The target, a DNA-binding NarL/FixJ family response regulator from Hansschlegelia (possibly just one domain of it): MRVLILEDQAIVGLEVEAIVRARLPGATVTLAATIREGRDVARGTVDLALLDIDVADGKTYELASDLDRAGARVIFVSGSTRADTPQGLTHLAFISKPFSHFEIVRAIEEACAEAPRARRTEDL

The starting binder, a nanobody: QVQLQESGGGLVQAGGSLRLSCTTSGLTSSTLFISWFRQAPGEEREFVGAIFLSYDRTDYADSVKGRFTISRDNAKNTFYLQMNSLKTEDTAVYYCAAFGEDEDIAGYLFYYWGQGTQVTVSS

Backbone model:
């Protein structure tokens, strides 16, 4: 499983990575600090993405939409309010900062439990 | 309960080296990483670097990459911050901290902090 974490605050990105690796010990985890870096990672396969909304080079909504259409499970992890989410993205999981370990783990478990073969096959 | 105590701070000339120690007790399987932070007078606490406890992974702030190294001694429950090529802007109180699940509130992530050790880099 290939996981993208996009967060421009290094320590927050490490906190999320620690939780992801503890729950998904076989995962390949890539941290990105900018949308540009995140798009470079998204040229390859991404199965799960945890995205901050506000990063140094803008808002991640368009990247999130692209990843969602490509079949990745996308989770927002943000200090922004859920109410600002564009209509086409309101179905994506949203975790408010500050977050608990439990919230991140639950979102991962829900995403992995829903990894139906039809969605993965359709997107590949 | 998780406890951390820093040591090894002091006065050092610019360009010099210093090694800080973080002696720990009470770490559990819910402890995810050990980190170093620093705080200069009048400034916010700044991330320096971290070492993950469950796999071979370290990371560093850009300002210290290539100069600072985190290591551990499992037998002594001690983590080290080796600081090389020190600059006057490295002057701060250095804290080690453990990040993991709160002892009292399951699912809540928390930092357990040491009391800090002063590092002063003179020009």
């Amino acid at each position: 499983m290939r996981v993208l974490i996009l967060e421009d605050q290094a320590i927050v990105g490490l906190e999320v990575e620690a939780i992801v690796r503890a729950r998904l010990p076989g995962a390949t985890v890539t941290l990105a600090a900018t949308i540009r870096e995140g798009r470079d990672v998204a040229r390859g396969t991404v199965d799960l993405a945890l995205l901050d909304i506000d990063v140094a080079d803008g808002k991640t909504y368009e990247l999130a939409s692209d990843l969602d259409r490509a079949g990745a499970r996308v989770i927002f992890v943000s200090g922004s309010t859920r109410a600002d989410t564009p209509q086409g993205l309101t179905h994506l999981a949203f975790i408010s900062k500050p977050f608990s370990h439990f919230e991140i783990v639950r979102a991962i478990e829900e995403a992995c439990a829903e990894a139906p073969r039809a969605r993965r096959t359709e997107d590949l | 309960q998780v406890q951390l105590q820093e040591s090894g701070g002091g006065l050092v000339q610019a360009g010099g080296s210093l090694r800080l120690s973080c002696t720990t007790s009470g770490l559990t399987s819910s402890t995810l990483f050990i980190s170093w932070f620093r705080q200069a007078p009048g400034e916010e606490r700044e991330f320096v670097g971290a070492i993950f406890l469950s796999y071979d992974r370290t990371d560093y702030a850009d300002s210290v990459k290539g100069r600072f190294t985190i290591s551990r001694d499992n037998a002594k429950n001690t983590f080290y911050l080796q600081m090389n090529s020190l600059k006057t802007e490295d002057t701060a109180v250095y804290y080690c901290a453990a990040f993991g699940e709160d002892e009292d509130i399951a699912g809540y992530l928390f930092y357990y902090w040491g009391q800090g050790t002063q590092v002063t880099v003179s020009s």

The site is mostly helical. One stretch of the target presents a nonpolar surface of Ala10, Ile11, Leu14, Ala18, Ile19 and Ala22, interspersed with the charges of Glu15, Glu17, Arg21 and Arg23, with His101 and Val105 nearby. The starting nanobody meets it with all three CDR loops and the framework residues Phe37 and Phe47. Numbering runs sequentially along each chain, not by an antibody scheme.

All the structures and binding outcomes here are computed, and none has been measured. Each design mutates the best one so far, the incumbent, and is compared with it.

Upon F52L/G107P, the complex is predicted to form about as readily as with the starting nanobody. In CDR2, Phe52 lies against the target's Leu14, Glu17 and Ala18, whereas the smaller leucine keeps only Leu14. In CDR3, proline just skims the target's His101 and Phe102, much as glycine does. The ring's extra contacts may be worth little, unless the proline masks their loss. The starting design remains the incumbent.

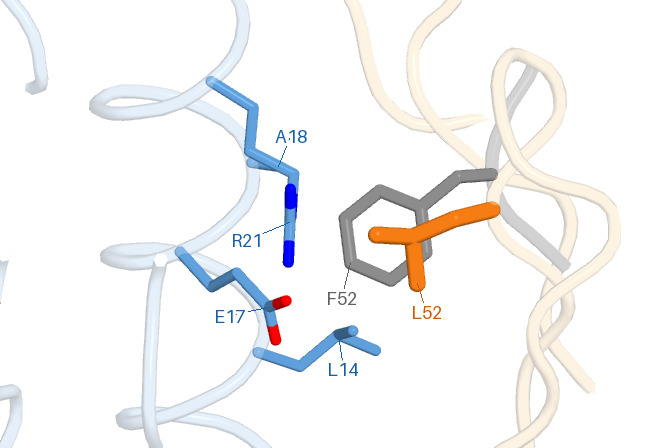
F52L beside the target's Leu14, Glu17, Ala18 and Arg21, with the old side chain in gray, the new one in orange and target residues in blue. These views use one predicted model apiece and draw its polar contacts as dashes; the text follows the consensus of the predictions, so the two can differ.

With L32Y/A106E in place, the target is engaged far better in the model. Leu32 in CDR1 rests on the target's Ala18, and tyrosine extends that contact to Ala22, a helical turn further on. Alanines leave a low, open surface that a flat ring can cover well. Glu106 in CDR3 only grazes the target's Phe102, so the tyrosine looks the likelier contributor, though the two mutations arrive together. Both carry forward in the new incumbent.

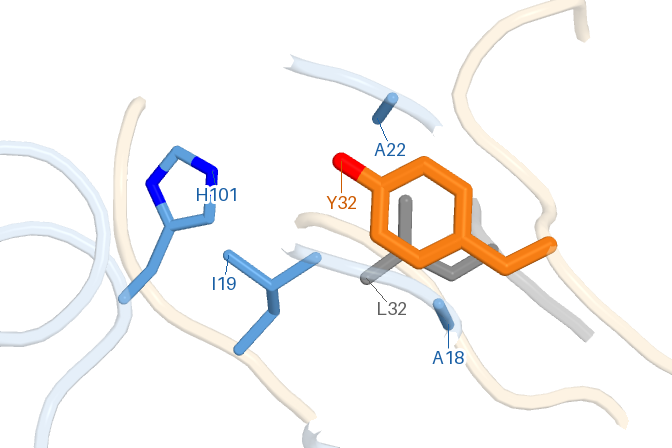
L32Y with the target's Ala18, Ile19, Ala22 and His101.

Swap in Y32V and the nanobody ends up a far weaker predicted binder. Valine still touches the target's Ala18 but falls short of Ala22. Nearby contacts rearrange too: the binder's Phe33 loses Glu15 and its Phe52 loses Ala18, while its Tyr108 and Leu109 pick up His101 and Ala18, respectively. As a lone mutation, this shows that position 32 matters, probably because it needs enough reach to span both alanines. Tyr32 stays.

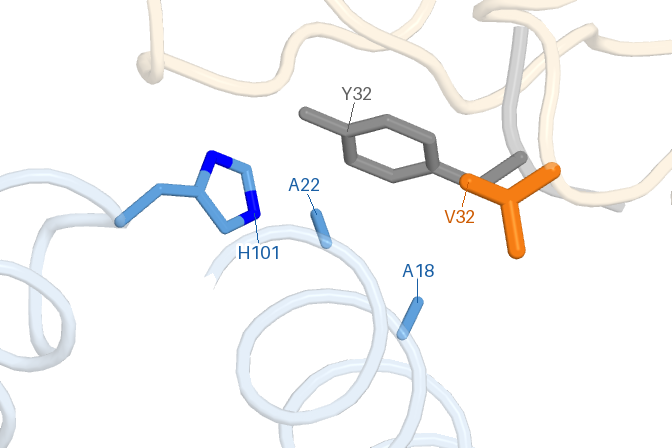
Y32V with the target's Ala18, Ala22 and His101.

Given Y55T, the model expects diminished binding. Tyr55 in CDR2 lies against the target's Arg21, and the short threonine makes no lasting contact at all. An aromatic ring is a good partner for arginine's long chain and flat, charged tip, so losing that pairing plausibly explains the drop. The incumbent keeps its tyrosine.

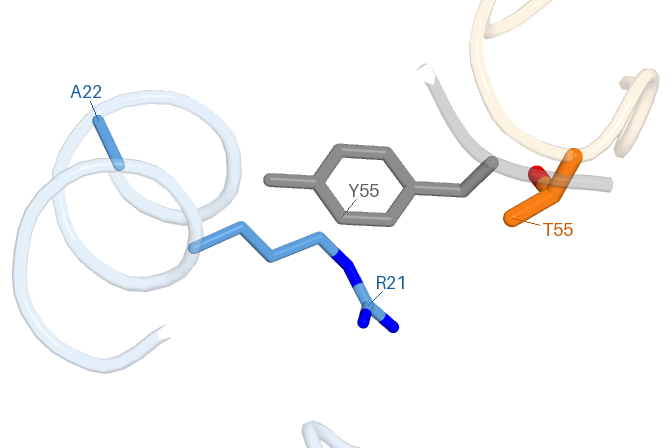
Y55T near the target's Arg21 and Ala22.

Upon Y32K/Y111D, the modelled complex forms far less readily. The model cannot settle on a placement for this binder, so only the old contacts can guide us. Tyr32 covers the target's Ala18 and Ala22, while Tyr111 in CDR3 leans on Glu15 and hydrogen-bonds to it. Lysine would bring a charge to a nonpolar patch, and aspartate would put an acid near an acid. Either could be costly, and neither is kept.

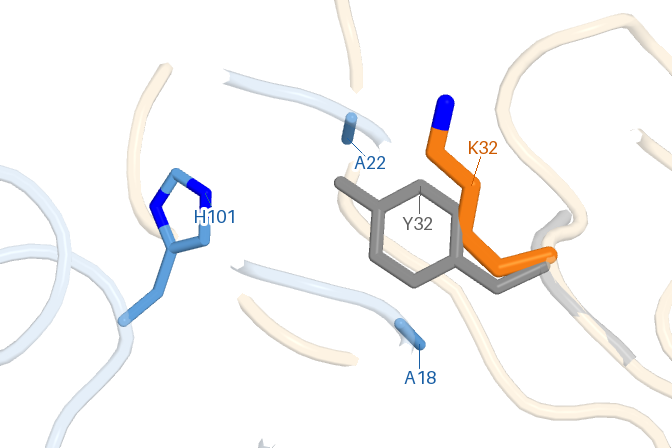
Y32K, with the variant laid onto the earlier design's pose, beside the target's Ala18, Ala22 and His101.

With Y55R in place, predicted engagement of the target is far worse than the incumbent's. The arginine does form a salt bridge with the target's Glu17, and it stays against Arg21, but that now puts like charges side by side. The binder's Arg57, already paired with Glu17 in the starting design, adds to the positive charge in this corner. Repulsion seems to outweigh the new bridge, and the mutation is dropped.

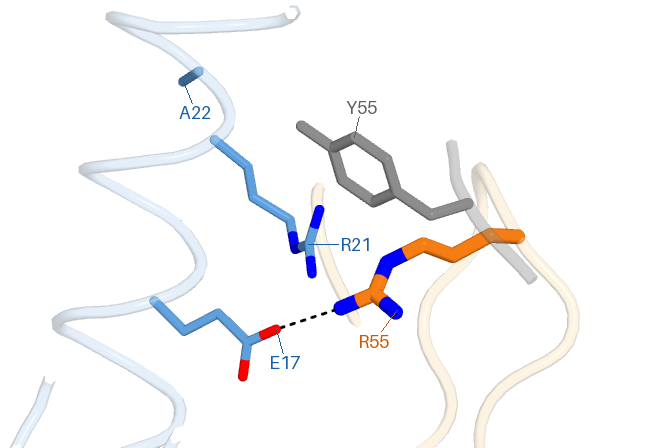
Y55R with the target's Glu17, Arg21 and Ala22.

Swap in A50P and the result is a weaker binder in the model. Ala50 in CDR2 hardly reaches the target's Leu14, whereas proline sits firmly against it, and the binder's Gly107 gains a backbone hydrogen bond with His101. In exchange, the binder's Phe52 loses Glu17 and its Asp59 loses Leu14. These trades don't clearly explain the result, though proline's rigid ring and missing backbone NH may disturb the base of the loop. Ala50 stays.

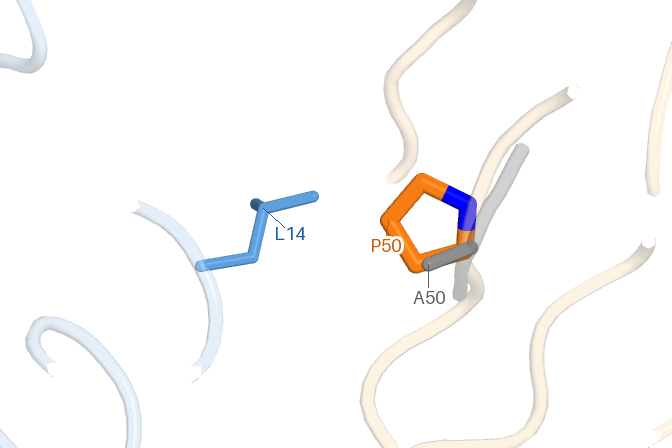
A50P beside the target's Leu14.

Given Y55E/F99N, the model expects greatly diminished binding, and it offers no reliable pose. The binder loses the ring against the target's Arg21 and the CDR3 ring against Glu15. Glutamate might seem a natural partner for Arg21, but the acidic Glu17 is close by as well. The blame can't be divided between the mutations, and the incumbent stands.

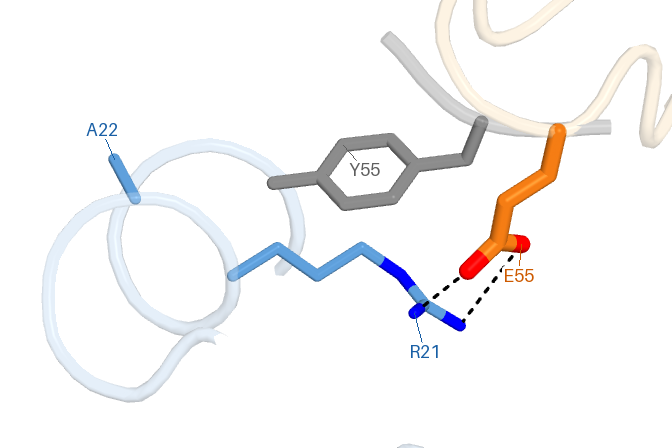
Y55E near the target's Arg21 and Ala22.

Upon Y32F/F33Q, the complex is predicted to form far less readily, again without a trustworthy pose. Position 32 loses only a hydroxyl. The binder's Phe33, however, sits at the heart of the site, against the target's Ile11, Leu14, Glu15 and Ala18, and a flexible, polar glutamine is a poor substitute on that largely greasy surface. That makes F33Q the likelier culprit, although neither mutation is tested alone. Both are discarded.

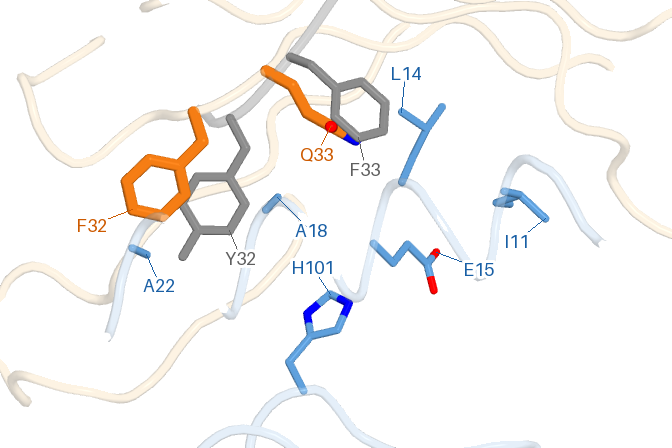
Y32F/F33Q with the target's Ile11, Leu14, Glu15, Ala18, Ala22 and His101.

With Y108G/L109F in place, the model has the target engaged better than by the incumbent. In CDR3, Tyr108 has no steady contact to give up, and glycine merely brushes the target's Phe102. Leu109 touches Ile19 and His101; phenylalanine keeps these, reaches Ala22 and Val105, and adds a backbone hydrogen bond to His101.

Elsewhere, the binder's Tyr55 gains a hydrogen bond to Glu17, its Phe99 meets His101, and its Glu101 forms a salt bridge with Arg23. The larger ring probably fills the space between the target's helices, perhaps helped by glycine's flexibility next door. The pair carries forward as the new incumbent.

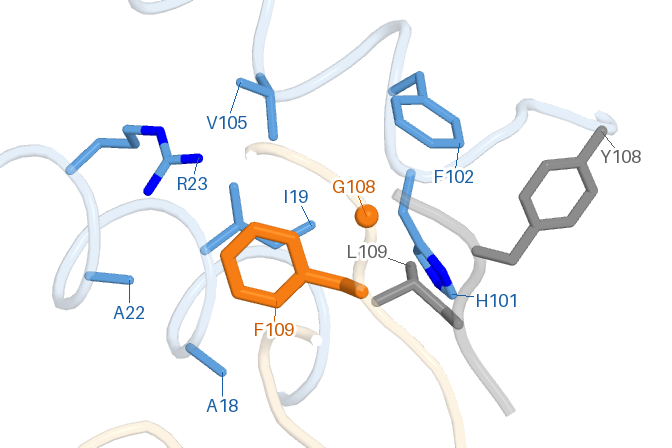
Y108G/L109F with the target's Ala18, Ile19, Ala22, Arg23, His101, Phe102 and Val105.

Swap in Y55W/F99G and predicted binding ends up far weaker. Tryptophan lies against the target's Arg21 and Ala22 but lacks the hydrogen bonds that Tyr55 now makes to Glu17 and Arg21. Glycine gives up Phe99's hold on Glu15, Ala18 and His101. The whole binder shifts: Tyr32 and Phe33 lose part of their grip, and its Asp59 comes close to the target's like-charged Glu17. Removing a central ring could account for this, but the tryptophan may share the blame. Neither is kept.

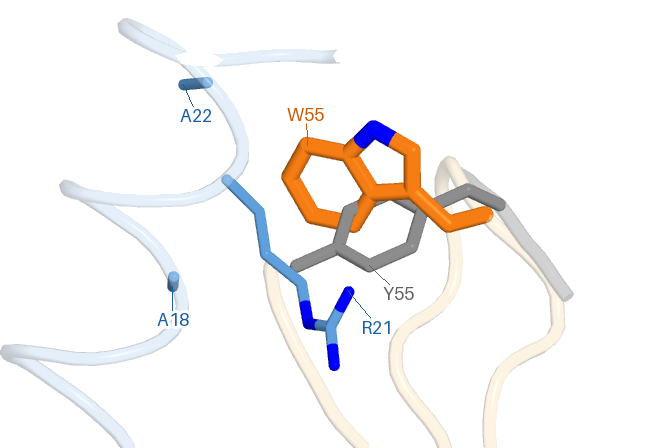
Y55W, with the old binder laid onto the new pose, beside the target's Ala18, Arg21 and Ala22.

Given F99H/F109E, the model expects much poorer binding. Histidine retains only the target's Glu15, and glutamate makes none of Phe109's contacts, as might be expected of a charge offered to Ile19, Ala22 and Val105. The pose shifts here too, and the binder's Tyr55 loses its hydrogen bond to Glu17. The incumbent keeps both phenylalanines.

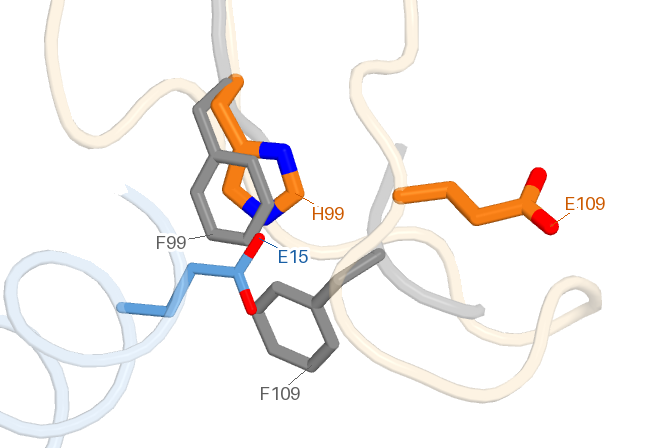
F99H/F109E, with the old binder laid onto the new pose, beside the target's Glu15.

Upon Y111L, the computed complex forms far less readily. Leucine has no hydroxyl to offer the target's Glu15 and scarcely touches it. Hydrogen bonds from the binder's Tyr55 to Glu17 and from its Phe109 backbone to His101 also disappear. Tyr111 therefore seems to satisfy the glutamate and steady the wider interface, which greasy bulk alone doesn't do. It stays.

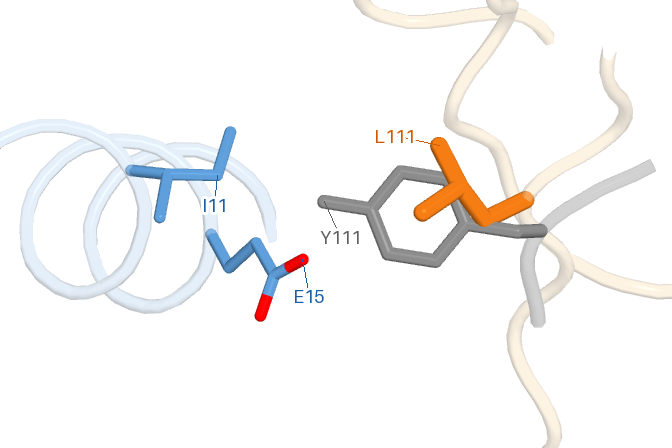
Y111L with the target's Ile11 and Glu15.

With F52R in place, the target is predicted to be engaged better. By this point Phe52 rests only on the target's Leu14. Arginine keeps that contact, and also lies along Glu17 and forms a salt bridge with it. The binder's Arg57 gives up its own bridge to Glu17, and its Asp59 leaves Leu14.

Compare Y55R, which reaches the same glutamate but crowds Arg21. Position 52 appears to deliver the charge without that penalty, while preserving the Leu14 contact that phenylalanine and leucine both make. This design becomes the incumbent.

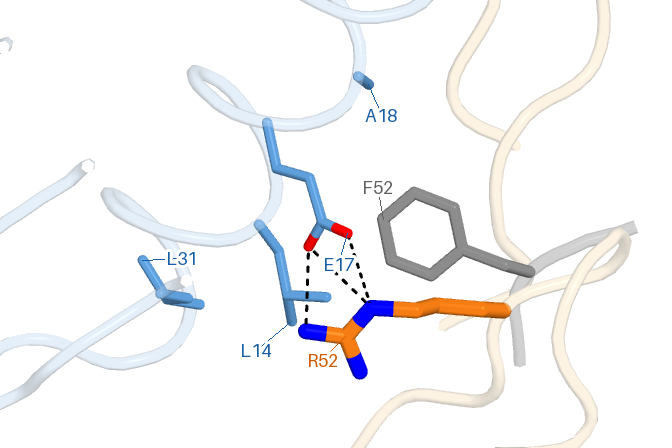
F52R with the target's Leu14, Glu17, Ala18 and Leu31.

Swap in S54D and the nanobody is expected to bind about as well as the incumbent. Ser54 in CDR2 has no steady target contact, and aspartate only just reaches the target's Arg21. The charges are complementary, but such a glancing encounter probably adds little. Ser54 stays.

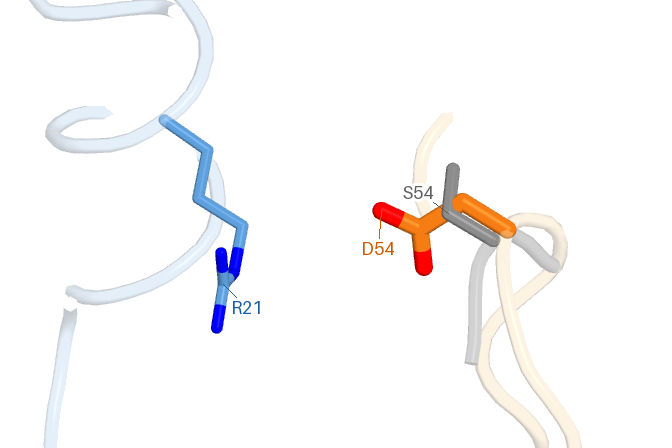
S54D near the target's Arg21.

The best design overall carries L32Y/F52R/A106E/Y108G/L109F. It is predicted to bind far better than the starting nanobody, with a confidently modelled interface.

Its sequence: QVQLQESGGGLVQAGGSLRLSCTTSGLTSSTYFISWFRQAPGEEREFVGAIRLSYDRTDYADSVKGRFTISRDNAKNTFYLQMNSLKTEDTAVYYCAAFGEDEDIEGGFFYYWGQGTQVTVSS

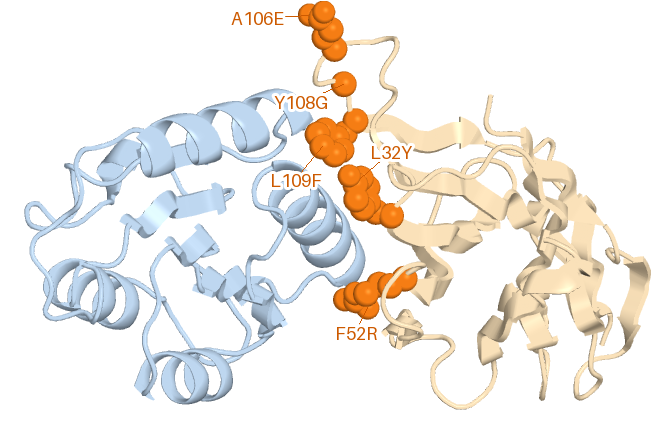
The whole final complex, with the target in pale blue, the binder in pale orange and the side chains that differ from the start as orange spheres.

The predictions favor a binder that covers this target's nonpolar surface with aromatic rings. Tyr32 spans the target's Ala18 and Ala22, while Phe33, Phe37 and Phe47 gather around Ile11 and Leu14. Phe99 lies across Glu15, Ala18 and His101, and Phe109 reaches in among Ile19, Ala22, His101 and Val105. The evidence for positions 33, 99 and 109 comes from paired mutations, and the framework rings go untested.

Around that core, the model favors well-placed polar partners: Tyr111 for the target's Glu15, Arg52 for Glu17, and the binder's Glu101 for Arg23. Tyrosine is also the best of the residues tried at 55, although it is not among the final design's main contacts. The predictions argue against shrinking the central rings or making them polar, removing Tyr111's hydrogen bond, putting proline at 50, and adding positive charge beside the target's Arg21.